Engineer: Which surface does the binder cover on this farnesoic acid O-methyl transferase domain-containing protein from Hermetia illucens?

Target: MSKLATCNEFVTDSKECEHYFPLDYMKNYRSEKYSLYFKLYVFSYHDANLVLSNTKSGADCRVVIGGWSNTLSVLHCNGKDLDKTSIKNITSPMWPIPVVIRQTVCGWLDISIPGIAEPLLTANVGNLNFNYICLFAYGSTNRWFYNCTEEEDNFYESRSNNCTIFSEFRRIEGSQTKKQSDNCNN

Starting binder: MTADEVMAEQAARALAALRRRFPGAELNVTVEKTPVTRRMTVRFVDDGDVYEFDLLVVDNEAARQ

Analyst: Mainly an exposed strand, target Cys163 to Ile172. The binder's third strand pairs with it through backbone hydrogen bonds, while binder Leu18, Phe22, Phe44, Tyr51 and Phe53 gather around target Phe169. Every structure and outcome here is computed, not measured in a laboratory.

Engineer: The first candidate mutates the binder, with threonine in place of Val50 and isoleucine in place of Phe53. What happens?

Analyst: Computed binding goes down, and the binder cannot be placed reliably. Val50 pairs with target Ile172, and Phe53 lies against target Phe169. Added polarity or the missing ring could be responsible. The starting binder remains the working design.

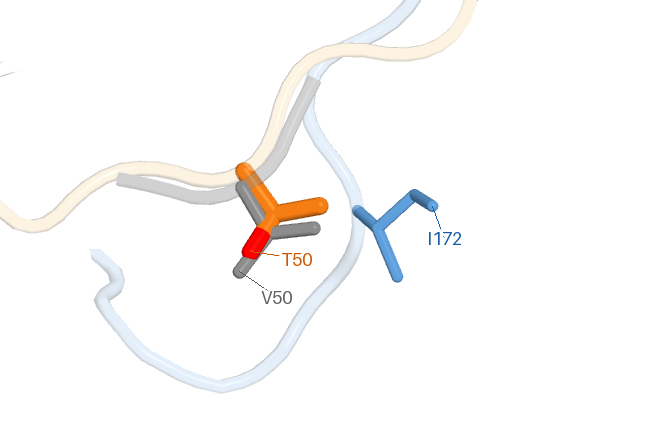
Threonine in place of Val50 near target Ile172, with the old side chain gray, the new one orange and target residues blue. In every panel, a dashed line is a polar contact in that particular model; the text goes by what most predictions agree on, which may be fewer bonds.

Engineer: What about alanine in place of Arg21, tyrosine in place of Val31 and arginine in place of Asp54?

Analyst: Predicted affinity is about level, so none is kept. Binder positions 21 and 31 make little or no contact either way. Arg54 retains the backbone bond to target Glu168 and adds a salt bridge, perhaps offset by repulsion from target Arg170.

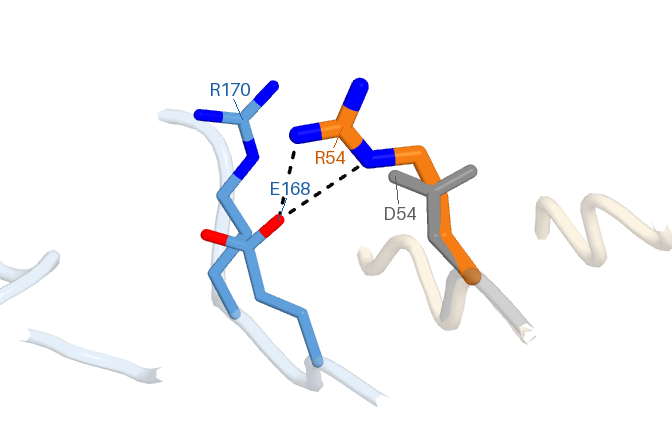
Arginine in place of Asp54, with target Glu168 and Arg170.

Engineer: And leucine in place of Gln10, with glutamine in place of Arg13?

Analyst: Computed binding hardly moves, and the working design stays. Leucine rests on target Ile165 as glutamine does, while binder position 13 only grazes the target before and after.

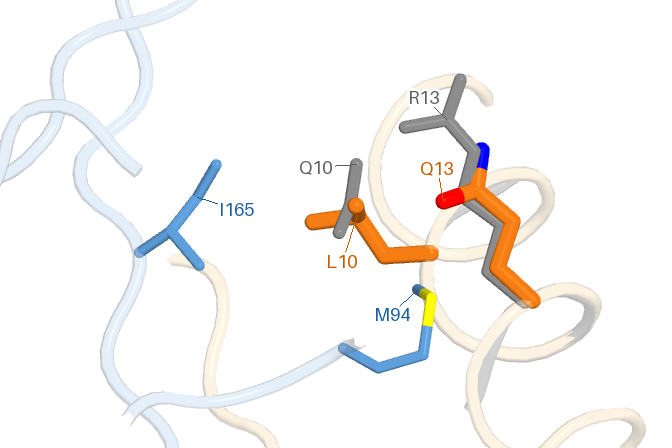
Leucine in place of Gln10 and glutamine in place of Arg13, with target Met94 and Ile165.

Engineer: Suppose we put methionine in place of Arg21, valine in place of Asp49 and leucine in place of Val58.

Analyst: Predicted affinity holds steady, so these are left behind. Met21 settles against target Asn89, Ser92 and Trp95, but Val49 gives up the salt bridge to target Arg171 and Leu58 loses touch with target Phe166. Gains and losses may cancel.

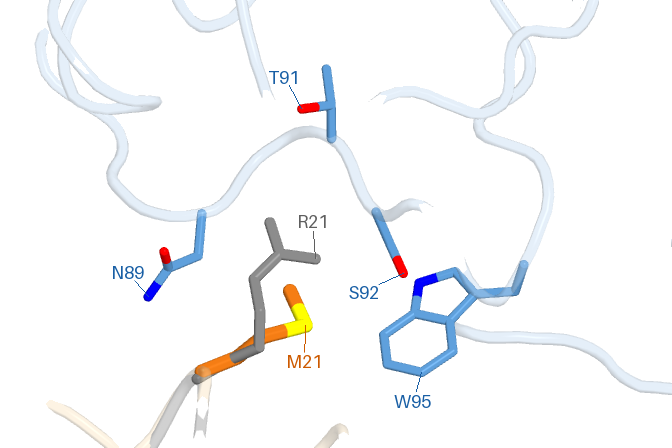
Methionine in place of Arg21, with target Asn89, Ser92 and Trp95.

Engineer: How does glutamine in place of Arg21 fare alongside leucine in place of Val50?

Analyst: There is no clear change in computed binding, and neither is adopted. Gln21 is as peripheral as the arginine. Leu50 preserves valine's backbone pairing and nonpolar contact with target Ile172.

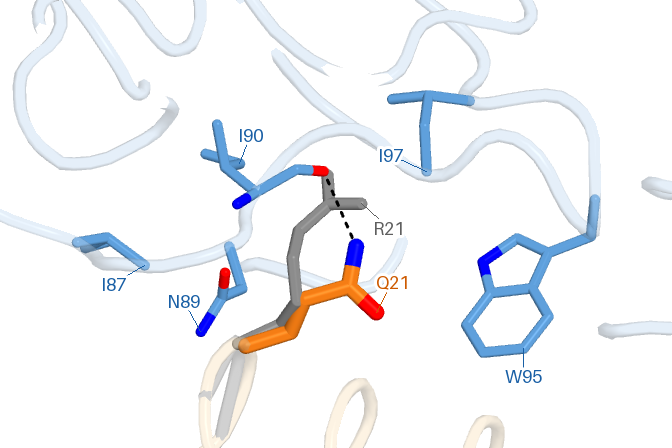
Glutamine in place of Arg21, with target Asn89 and Trp95.

Engineer: Take tyrosine in place of Met1 and serine in place of Asn60.

Analyst: Predicted affinity falls, with no dependable binding arrangement, so both are dropped. Met1 offers a backbone bond to target Ser160, and Asn60 hydrogen-bonds to target Asn162 and Thr164. Serine may be too short to secure that end of the pairing, though the tyrosine could also matter.

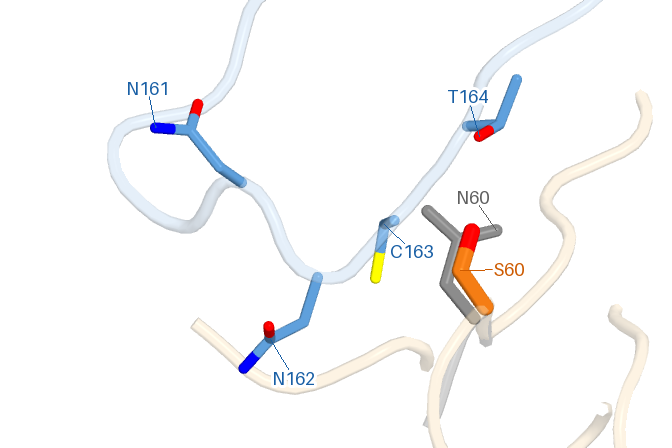
Serine in place of Asn60, with target Asn162, Cys163 and Thr164.

Engineer: What comes of proline in place of Val50, arginine in place of Asp54 and phenylalanine in place of Asn60?

Analyst: Computed binding goes down and the binder's placement becomes uncertain, so the working design stands. Proline lacks the backbone NH that strand pairing uses, here opposite target Ile172, and phenylalanine cannot make asparagine's side-chain hydrogen bonds. Either could loosen an end of the strand.

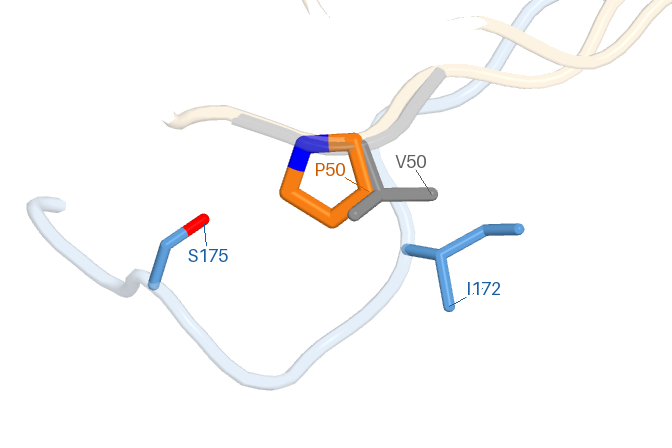
Proline in place of Val50, with target Ile172 and Ser175.

Engineer: Now tryptophan in place of Ala17, together with arginine in place of Asp54?

Analyst: Predicted affinity rises, and this becomes the working design. Alanine makes no lasting contact, whereas Trp17 reaches from the first helix to target Pro93 and Trp95 and hydrogen-bonds to target Ser92. Arg54 keeps its backbone bond to target Glu168. Since it also appears in an earlier neutral candidate, tryptophan is the likelier cause, though it is never tested alone.

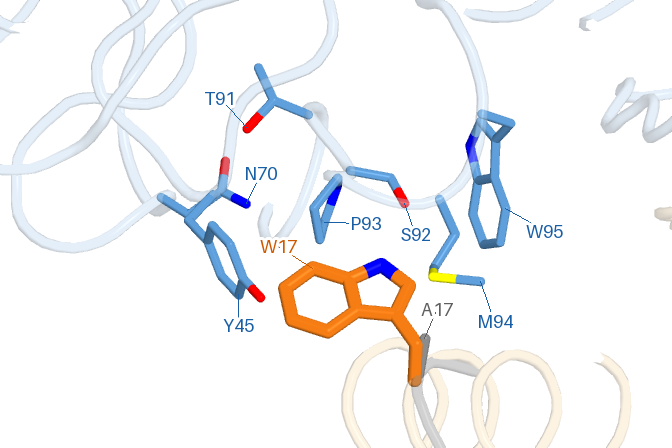
Tryptophan in place of Ala17, with target Ser92, Pro93, Met94 and Trp95.

Engineer: What if that design has arginine in place of both Tyr51 and Leu56?

Analyst: Predicted affinity decreases, and both are discarded. Arg51 still touches target Phe169 and bonds to the backbone of target Gly115, but loses tyrosine's contact with target Arg171. Arg56 keeps leucine's contacts with target Phe166. Positive charge may suit these sites poorly, especially near the target's arginines.

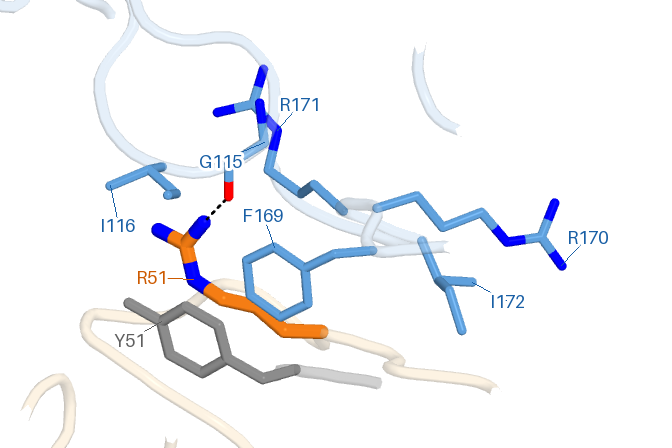
Arginine in place of Tyr51, with target Gly115, Phe169, Arg170 and Arg171.

Engineer: Consider glycine in place of Arg21, methionine in place of Arg43 and tryptophan in place of Tyr51.

Analyst: Computed binding goes up sharply, and all three enter the working design. Trp51 keeps tyrosine's contacts with target Phe169 and Arg171 and extends to target Ile87, Ile116 and Arg170, plausibly filling the site better. Gly21 sheds arginine's side-chain contacts with target Lys88 and Asn89 but bonds to Asn89 through its backbone, while binder Asp46 gains a salt bridge to Lys88. Met43 makes no steady contact. The credit cannot be divided.

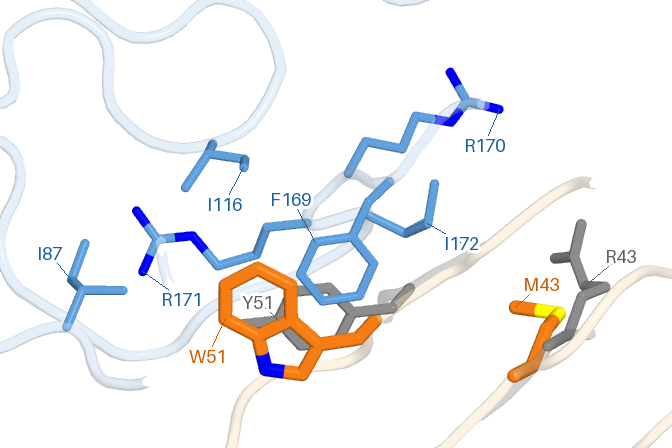
Tryptophan in place of Tyr51 and methionine in place of Arg43, with target Ile87, Ile116, Phe169 and Arg171.

Engineer: And arginine in place of Glu26, with glutamate in place of Val58?

Analyst: Predicted affinity increases, so both are carried forward. Binder position 26 stays out of the interface, and Glu58 keeps the backbone bond to target Thr164 while losing valine's contact with target Phe166. These contacts do not explain the gain.

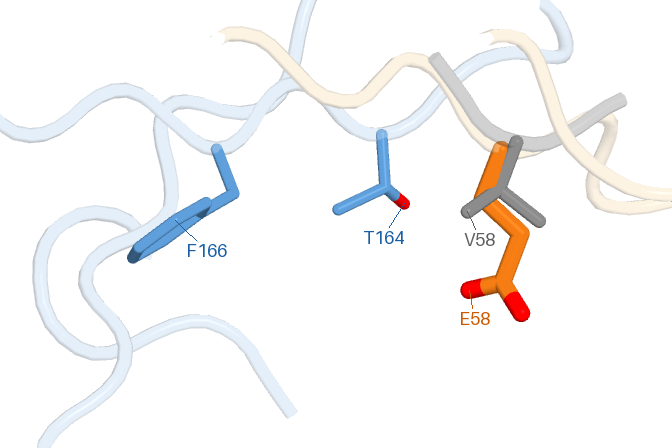
Glutamate in place of Val58, with target Thr164 and Phe166.

Engineer: How about glutamate in place of Phe22 and aspartate in place of Glu52?

Analyst: Predicted affinity falls steeply, and neither is retained. Phe22 lies against target Lys88, Asn89 and Phe169, contacts that glutamate loses. Asp52 preserves the strand pairing and adds a salt bridge to target Arg170, so the missing ring is the more likely cause.

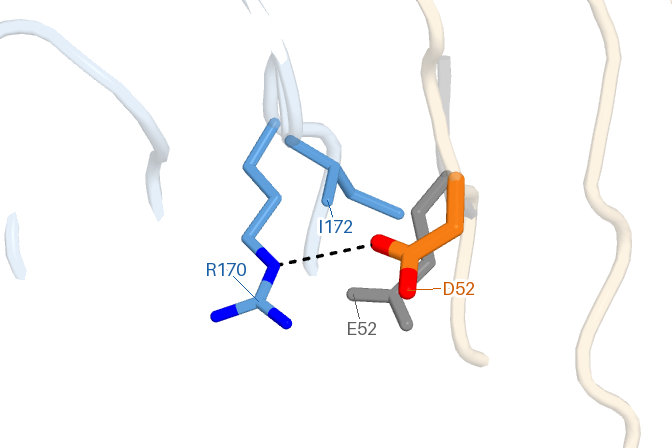
Aspartate in place of Glu52, with target Arg170 and Ile172.

Engineer: What follows from aspartate in place of Trp17, valine in place of Thr41 and tyrosine in place of Trp51?

Analyst: Computed binding goes down a long way, leaving the working design unchanged. Asp17 still bonds to target Ser92 but no longer reaches target Tyr45 or Pro93. Tyr51 withdraws from target Ile87, Ile116 and Arg170, and binder position 41 stays clear of the target. This suggests that the broad surface of one or both tryptophans matters.

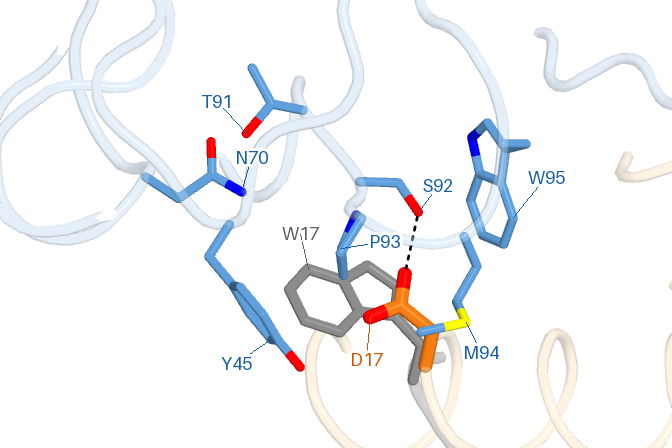
Aspartate in place of Trp17, with target Tyr45, Ser92, Pro93 and Trp95.

Engineer: Then aspartate in place of Glu52, serine in place of Phe53 and tyrosine in place of Arg54?

Analyst: A large decrease in predicted affinity rules these out, and no trustworthy complex emerges. The original residues span the middle of the paired strand, with Phe53 contacting target Trp95 and Ser167 through Phe169. Serine probably leaves a gap there, though the neighboring mutations may contribute.

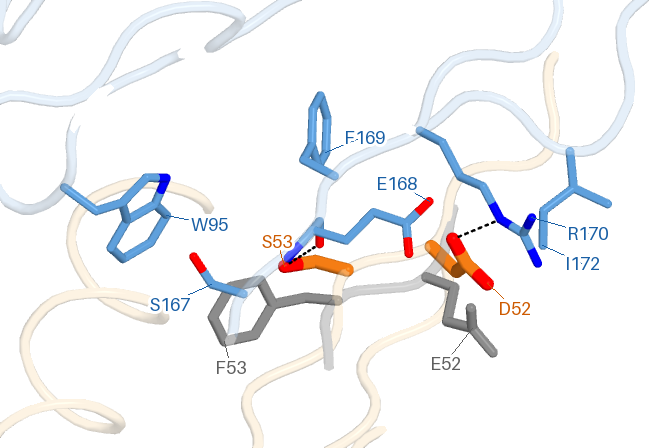
Aspartate in place of Glu52 and serine in place of Phe53, with target Trp95, Phe169 and Arg170.

Engineer: And leucine in place of Ala3, aspartate in place of Glu9 and histidine in place of Phe53?

Analyst: Predicted affinity falls markedly, so these are set aside. Leu3, like alanine, only brushes target Cys163. The shorter Asp9 loses the salt bridge to target Arg159, and the smaller, more polar His53 retains only target Phe169. The binder shifts, pulling its Trp17 away from target Tyr45 and Ser92.

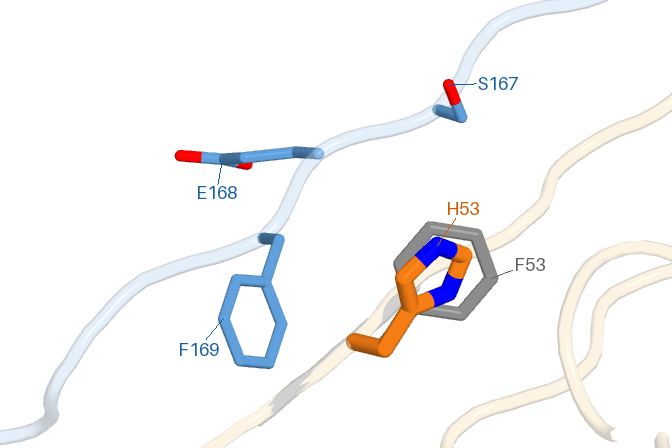
Histidine in place of Phe53, with target Ser167, Glu168 and Phe169.

Engineer: Which design comes out best overall?

Analyst: The one carrying Trp17, Gly21, Arg26, Met43, Trp51, Arg54 and Glu58. Its predicted affinity is far above the start's, and its interface is modelled with confidence.

Final binder: MTADEVMAEQAARALAWLRRGFPGARLNVTVEKTPVTRRMTVMFVDDGDVWEFRLLVEDNEAARQ

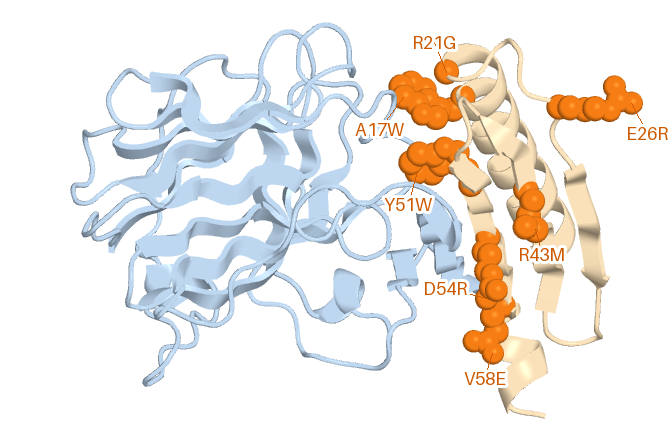
The whole final complex, with the target pale blue, the binder pale orange and the mutated side chains as orange spheres.

Engineer: So what does this target want from a binder?

Analyst: The predictions favor unbroken backbone pairing along target Asn162 to Glu173, with valine or leucine at binder position 50 and asparagine at 60. On the binder, they also favor large rings: tryptophan at 17 against the target's Ser92 to Trp95 loop, tryptophan at 51 reaching target Ile87 and Ile116, and phenylalanine at 22 and 53 around target Phe169. Binder Glu9, Asp46 and Asp49 suit target Arg159, Lys88 and Arg171, while binder position 21 tolerates varied side chains. Although the mutations come in groups, the predictions argue against proline in the pairing strand and against smaller, polar or charged replacements for those rings.